A glutamate sits at the end of a helix, just where the chain turns into a short loop, on the surface of our target, a thiamine-binding protein domain-containing protein from Nitrososphaera. The binder is a nanobody of 125 residues, numbered sequentially rather than by an antibody scheme, with binding loops CDR1, CDR2 and CDR3.

Target sequence: MAVHAEISVIPVTGSTSMGREVALAFDAIRETKGVKATLTALGTQIEAEDISAVLAAIKAAHAAVKKAGTARIISSVKIDERLDKDQSLEAKVRSVKKRLA

Starting design: DVQLVESGGGLVQPGGSLRLSCAASGFTFSTANMGWFRQAPGKEREFIGAIGARTGITYYAVSEKGRFTISRDNSKNTLYLQMNSLRPEDTAVYYCAALRLGGGYIDRAEEYDYWGQGTLVTVSS

Backbone model:
Amino acid sequence: MAVHAEISVIPVTGSTSMGREVALAFDAIRETKGVKATLTALGTQIEAEDISAVLAAIKAAHAAVKKAGTARIISSVKIDERLDKDQSLEAKVRSVKKRLA
Amino acid sequence: DVQLVESGGGLVQPGGSLRLSCAASGFTFSTANMGWFRQAPGKEREFIGAIGARTGITYYAVSEKGRFTISRDNSKNTLYLQMNSLRPEDTAVYYCAALRLGGGYIDRAEEYDYWGQGTLVTVSS
Repeated sequence: MAVHAEISVIPVTGSTSMGREVALAFDAIRETKGVKATLTALGTQIEAEDISAVLAAIKAAHAAVKKAGTARIISSVKIDERLDKDQSLEAKVRSVKKRLA
Repeated sequence: DVQLVESGGGLVQPGGSLRLSCAASGFTFSTANMGWFRQAPGKEREFIGAIGARTGITYYAVSEKGRFTISRDNSKNTLYLQMNSLRPEDTAVYYCAALRLGGGYIDRAEEYDYWGQGTLVTVSS
């Protein structure tokens, strides 16, 4: 059961150029076991086996950027974990209708 | 063109050791995640382990815990697999594989772009 995530890592460097740090973060993510990474214009999309693999990838991204000497890192992470894929829209409607009686 | 060539296979007795090499050409080796897989007769291809391109961090299948060591030498474009304490169950064709530019799962064979032809390892008395 796959978990999806998106991470945008913003190193605080005093420069408007962040390409090196973004590349280091992407490499660290794609080298993490249990994830599949896609580089996008605004960050890195992650498909993962479970939420633990997502967190490991985020930690790896920060570690790589920190190792490069970055003094401050700000990141934005969205995690999408679907737990109820067999609960269709119809099932949700059926449950609500029973409560309206 | 991309080539991966495994070598170092052969016949070895139980408890013995072998070192496999995988010579790579036709791509930038230093940016590729590299993996070792094996396929025993009548079985599906099995993940052994992988090594990251930039970090050099290694990951191993749980079943191979402690017996196998993966390393790489980017100056020689070569991937290595050191196998110790070999058992008859380790008899298989061993493949190296490269995941060049994608971010695919490093422990899944279908994610890998390029494959070697394999080298046979036989562990028998």

Every structure and change in binding described here is computed, and none is measured. Each trial alters the running best, initially the starting design, which has no reliable pose on the target.

Problem: Would N33D in CDR1 and Y59W in CDR2 hurt how the binder sticks to the target? Neither original residue has dependable contacts.

Solution: Yes, they are predicted to hurt. The variant has no reliable pose either, and the effects of the added charge and the larger ring cannot be separated.

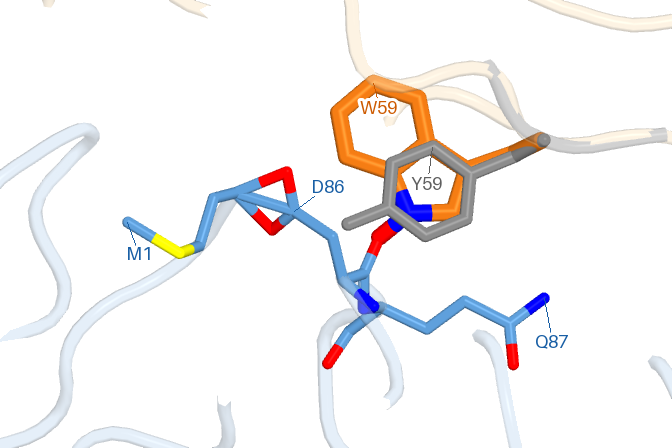
Y59W near target M1, D86 and Q87, with the old binder laid onto the new pose, the old side chain gray, the new one orange and target residues blue. The close-ups each come from a single predicted structure, whose polar contacts are dashed; the text follows the consensus of the predictions, so the two can differ.

Problem: Does R108K, at a CDR3 position whose partners are uncertain, reduce the binder's hold?

Solution: No, the predicted hold is about the same. Keeping the positive charge may explain this, though the pose remains unsettled. R108 stays.

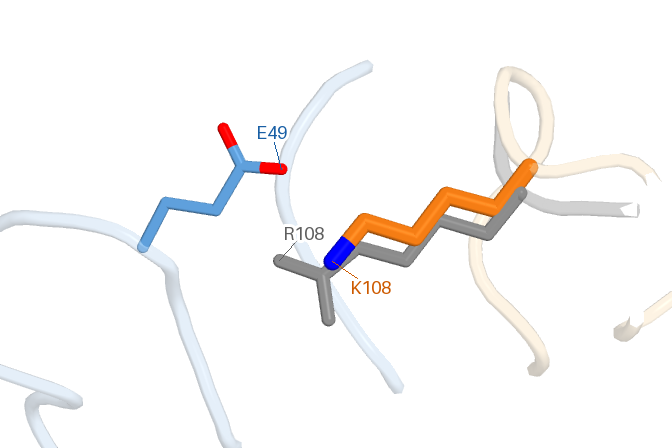
R108K beside target E49.

Problem: Does Y105W, replacing a CDR3 tyrosine with no established contacts, make binding tighter or looser?

Solution: Looser, the prediction says. Tryptophan is bulkier and lacks the hydroxyl, but without a trustworthy pose the cause remains open.

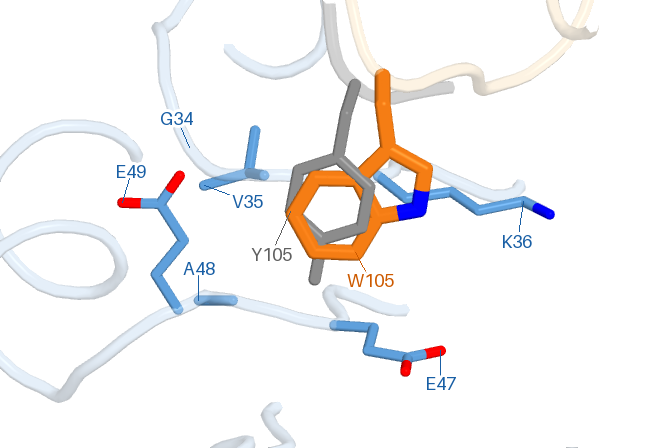
Y105W with target G34, V35, K36, E47, A48 and E49.

Problem: Is G102T positive, negative or null for affinity? This CDR3 glycine cannot be placed reliably against the target.

Solution: Negative, by prediction. No clear pose emerges. A branched threonine may restrict backbone shapes that glycine allows.

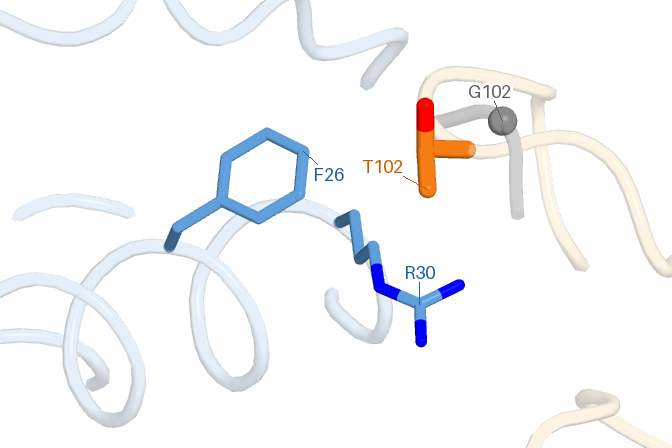
G102T near target F26 and R30.

Problem: Does a variant with G52N in CDR2 and Y105R in CDR3 at least match the running best? Neither old residue has known partners.

Solution: No, it is predicted to fall short. Glycine gains a polar side chain and a ring gives way to a flexible cation, but the uncertain pose cannot show which matters.

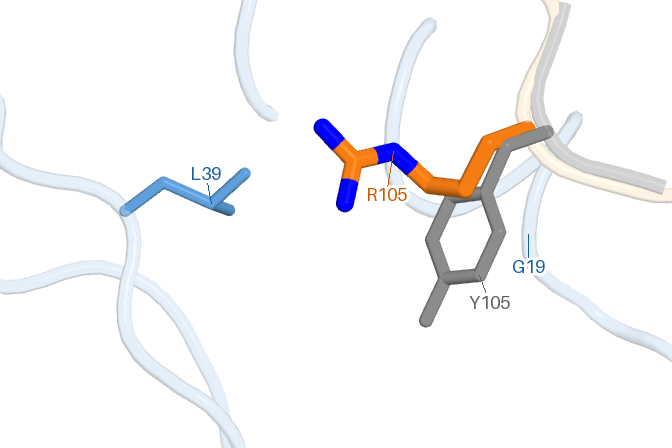
Y105R near target G19 and L39, with the old binder laid onto the new pose.

Problem: Are N33A in CDR1 and L101P in CDR3, both at positions with unresolved contacts, deleterious to binding?

Solution: Yes, the pair is computed to be deleterious. The pose is still doubtful. Losing an amide or stiffening the loop with proline could each contribute.

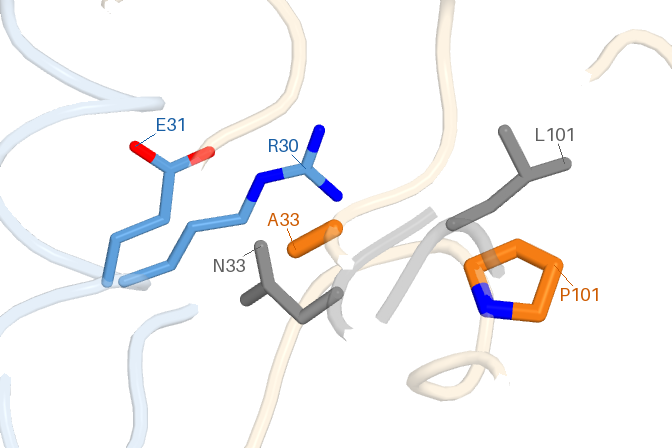
N33A and L101P with target R30 and E31.

Problem: Would R54F in CDR2 and G103A in CDR3 hurt binding? What the old residues touch is unclear.

Solution: Yes, they are expected to hurt. The pair removes a positive charge and some backbone freedom, but no dependable contacts explain the loss.

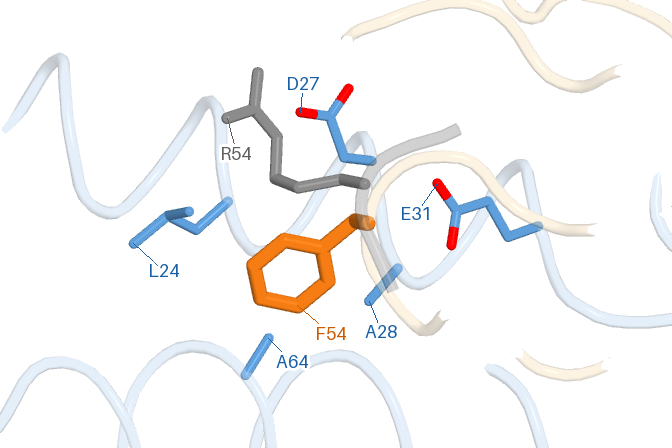
R54F among target L24, D27, A28, E31 and A64.

Problem: Do L99F and R108E, at two CDR3 positions without settled contacts, reduce the hold?

Solution: Yes, the modelled hold is reduced, again with no firm pose. Since lysine is tolerated at 108, charge reversal is a plausible cause, though the phenylalanine may be responsible.

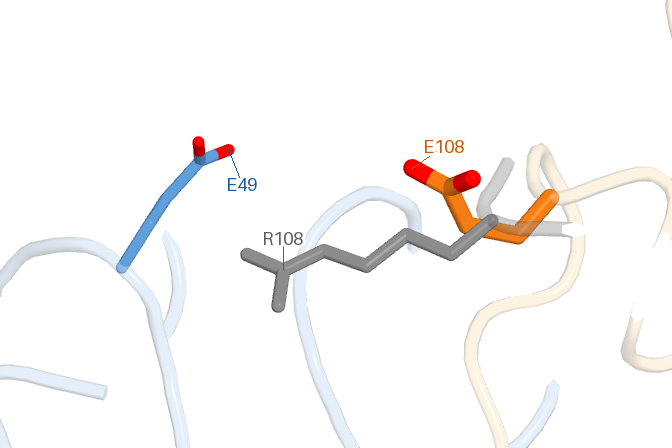
R108E beside target E49.

Problem: With T55L in CDR2 and D113N in CDR3, does the binder attach more tightly or more loosely? The running best is still the starting design, so the old contacts are unknown.

Solution: More tightly, by prediction, and both substitutions enter the running best. A credible pose appears, in which binder L55 rests against A28 and E31 of the target helix and hydrogen-bonds to E31 through its backbone. Binder N113 makes no lasting contact. Leucine plausibly suits the alanine methyl and the glutamate's carbon stem, but removing a negative charge at 113 may also help indirectly.

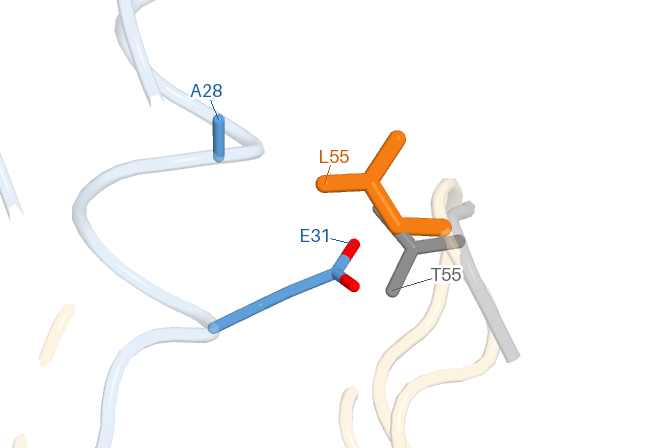
T55L with target A28 and E31.

Problem: How do G52H and L55Y rate for affinity: positive, negative or null? Binder G52 only grazes target E31, while L55 lies against A28 and E31.

Solution: Strongly negative, in the prediction. The binder no longer has a reliable pose. Two new rings may crowd CDR2 where it approaches the helix, although neither can be blamed alone.

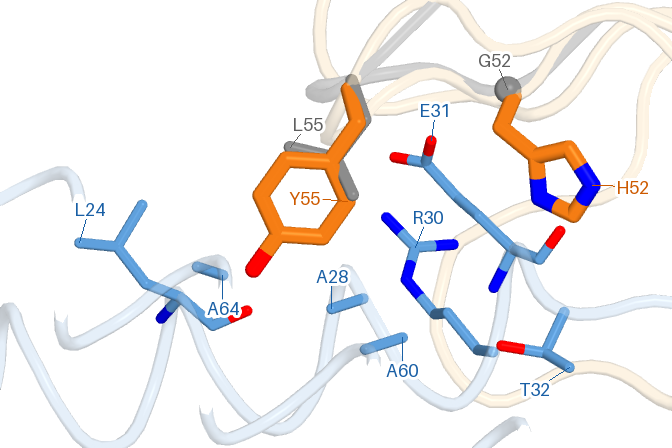
L55Y and G52H near target A28, R30, E31 and T32, with the variant laid onto the earlier design's pose.

Problem: Does R54V clear the bar set by the running best? Binder R54 touches target L24 and D27, forms a salt bridge with D27, and bonds to E31 through its backbone.

Solution: Yes, it roughly matches it in predicted binding, though R54 is retained. Valine contacts target D27 and A28, and its backbone bonds to E31 and K67. Binder N33 now reaches target E31, and binder L55 reaches target A60 and A63. This added packing may offset the lost salt bridge.

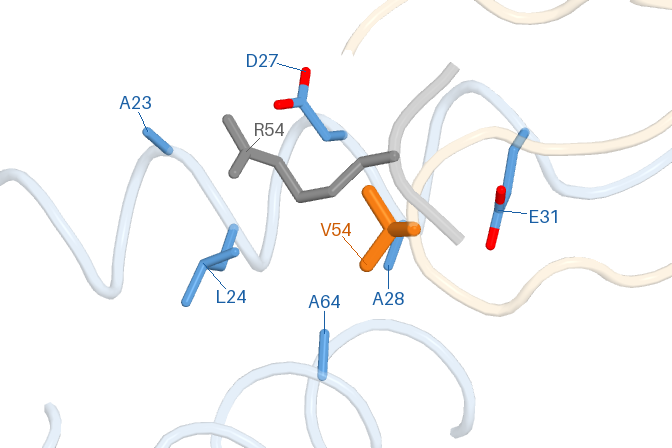
R54V among target A23, L24, D27, A28, E31 and A64.

Problem: Is Y59S deleterious to binding? This CDR2 tyrosine lies across target E31, T32 and K33 and hydrogen-bonds to the backbones of E31 and K33.

Solution: No, it is predicted to be highly advantageous, and it joins the running best. Serine touches only K33, but its neighbours gain: binder L55 meets target D27, and binder I57 packs against A28 and makes a backbone hydrogen bond to E31. Binder T31 loses its backbone bond to target R30, and binder E111 its salt bridge to target K36.

A smaller side chain probably lets CDR2 seat better on the helix, so a residue with many contacts can still be an obstacle. The earlier loss with the bulky Y59W fits this idea, though that trial includes a second substitution.

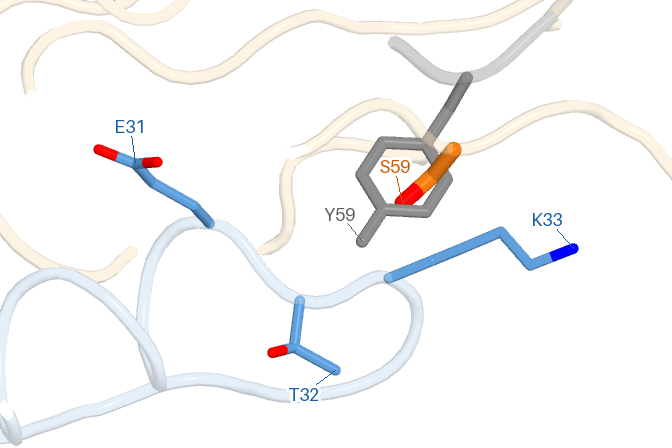
Y59S with target E31, T32 and K33.

Problem: Would A32Y in CDR1 and D107N in CDR3 hurt how the binder sticks? Binder A32 has no persistent contact, while D107 leans on target K33 and bonds to the backbone of G34.

Solution: No, they are predicted to help, and both are carried forward. Binder Y32 also lacks a steady partner. N107 keeps the aspartate's contacts and adds a hydrogen bond to target E49, which binder Y105 now touches too. Swapping an acid for an amide likely turns repulsion from E49 into a favourable interaction, although an indirect contribution from Y32 cannot be excluded.

There are apparent costs. Binder R54 comes near the like-charged target R30, binder N33 and G102 lose hydrogen bonds to R30, and binder G103 loses its backbone pairing with target A37.

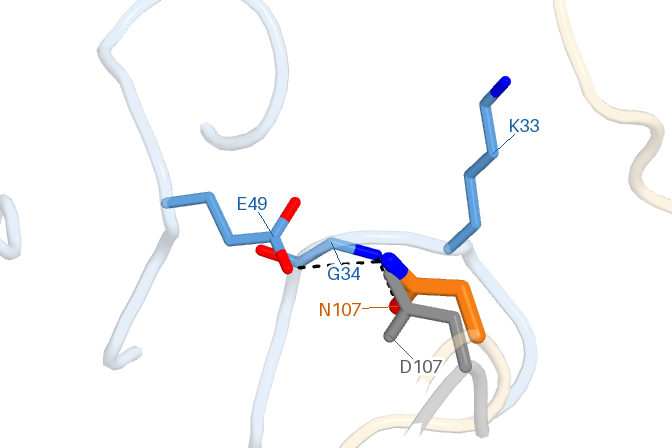
D107N with target K33, G34 and E49.

Problem: Do G104K and N107F in CDR3 reduce the hold? Binder G104 brushes target V35 and K36, while N107 touches K33 and bonds to E49 and the G34 backbone.

Solution: Yes, the predicted hold is greatly reduced. The binder adopts a different pose, with K104 pairing backbone to backbone with target K33 and F107 lying against R30 and E31. Phenylalanine cannot supply the amide's hydrogen bonds, and lysine may not fit where glycine sits, so either could dislodge the loop.

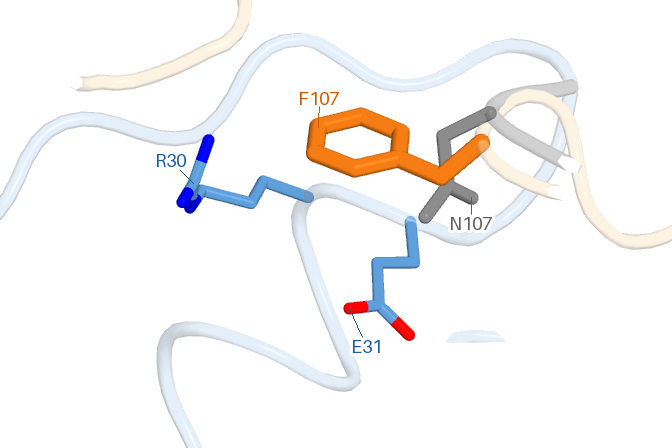
N107F near target R30 and E31, with the old binder laid onto the new pose.

Problem: Do A53S and L55T in CDR2 make binding tighter or looser? Both old residues bond to target E31 through their backbones, and L55 packs against D27, A28 and E31.

Solution: Looser, as modelled. Both new residues keep the backbone bonds and add side-chain bonds to E31, while binder R54 gains packing against E31 and binder L101 against R30. However, T55 packs against only D27 and A28, binder G56 and I57 lose their backbone bonds to E31, and I57 also loses its packing there. The hydroxyls may compete for a glutamate that the backbone already holds well.

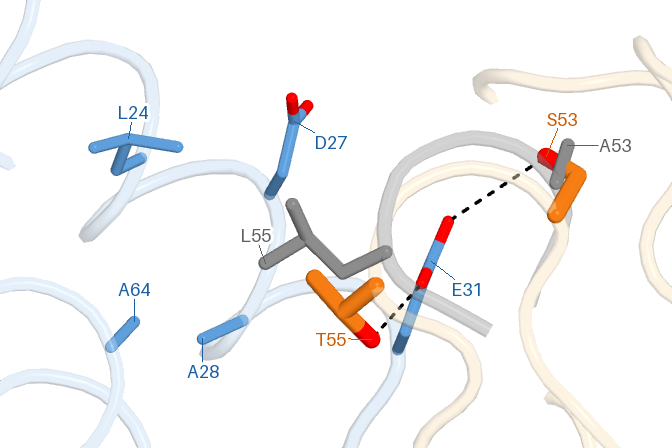
L55T and A53S among target L24, D27, A28, E31 and A64.

Problem: Are Y105R and N107W together positive, negative or null for affinity? Binder Y105 covers target G34, V35, K36, E47 and E49 and hydrogen-bonds to E47, while N107 engages K33, G34 and E49.

Solution: Strongly negative, the computation suggests. No dependable pose survives. Arginine might seem suited to the nearby glutamates, but it probably cannot replace the fit of the tyrosine ring, and tryptophan may be too large for the asparagine's place. Their effects are not separated here.

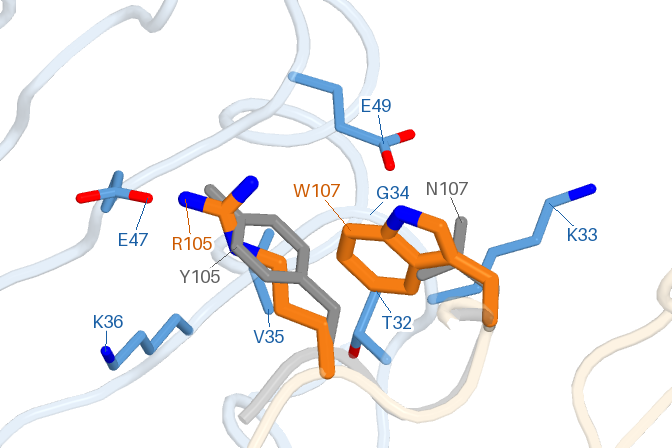
Y105R and N107W near target K33, G34, K36, E47 and E49, with the variant laid onto the earlier design's pose.

Problem: Is the T58A variant at least as good as the running best? This CDR2 threonine has no consistent contact with the target.

Solution: Yes, it is expected to bind about as well, but it is not adopted. Alanine likewise finds no steady partner, which may explain the tolerance. Backbone bonds from binder G102 to target R30 and from binder G103 to target A37 return without evident benefit.

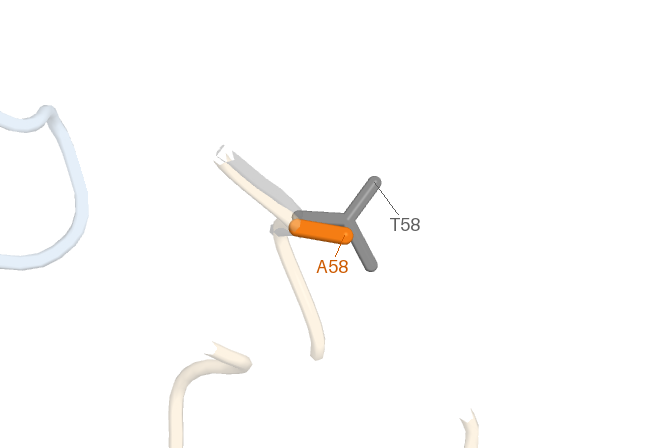
T58A, with no target residue close enough to be drawn.

The overall best design carries A32Y, T55L, Y59S, D107N and D113N. It is predicted to bind far better than the start, with moderate confidence in the modelled interface.

Final design: DVQLVESGGGLVQPGGSLRLSCAASGFTFSTYNMGWFRQAPGKEREFIGAIGARLGITSYAVSEKGRFTISRDNSKNTLYLQMNSLRPEDTAVYYCAALRLGGGYINRAEEYNYWGQGTLVTVSS

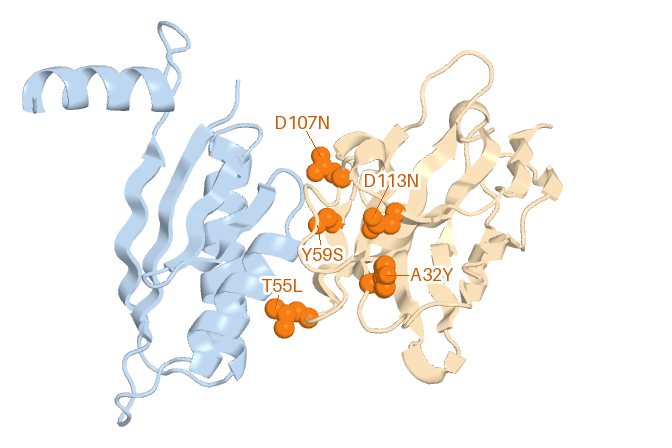
The whole final complex, with the target pale blue, the binder pale orange and side chains that differ from the start as orange spheres.

The predictions favor a binder that wraps target E31 in backbone hydrogen bonds, here from CDR2 positions 53 to 57. Nonpolar side chains at 55 and 57, leucine and isoleucine, cover target A28 and E31. Position 54 accepts either arginine, which pairs with target D27, or valine. The clearest single preference is for a small serine over tyrosine at 59, beside target K33.

In CDR3, the predictions favor tyrosine at 105 across the target strands, neutral asparagine at 107 bonding to target G34 and E49, and a positive side chain at 108, where arginine forms a salt bridge with E49. They argue against tryptophan at 105 and threonine in place of glycine at 102. With less certainty, because the evidence comes from paired substitutions, they also discourage bulky residues at 52 and 104, aromatic rings at 55 and 107, an acid at 108, and added hydroxyls that compete with the CDR2 backbone for target E31.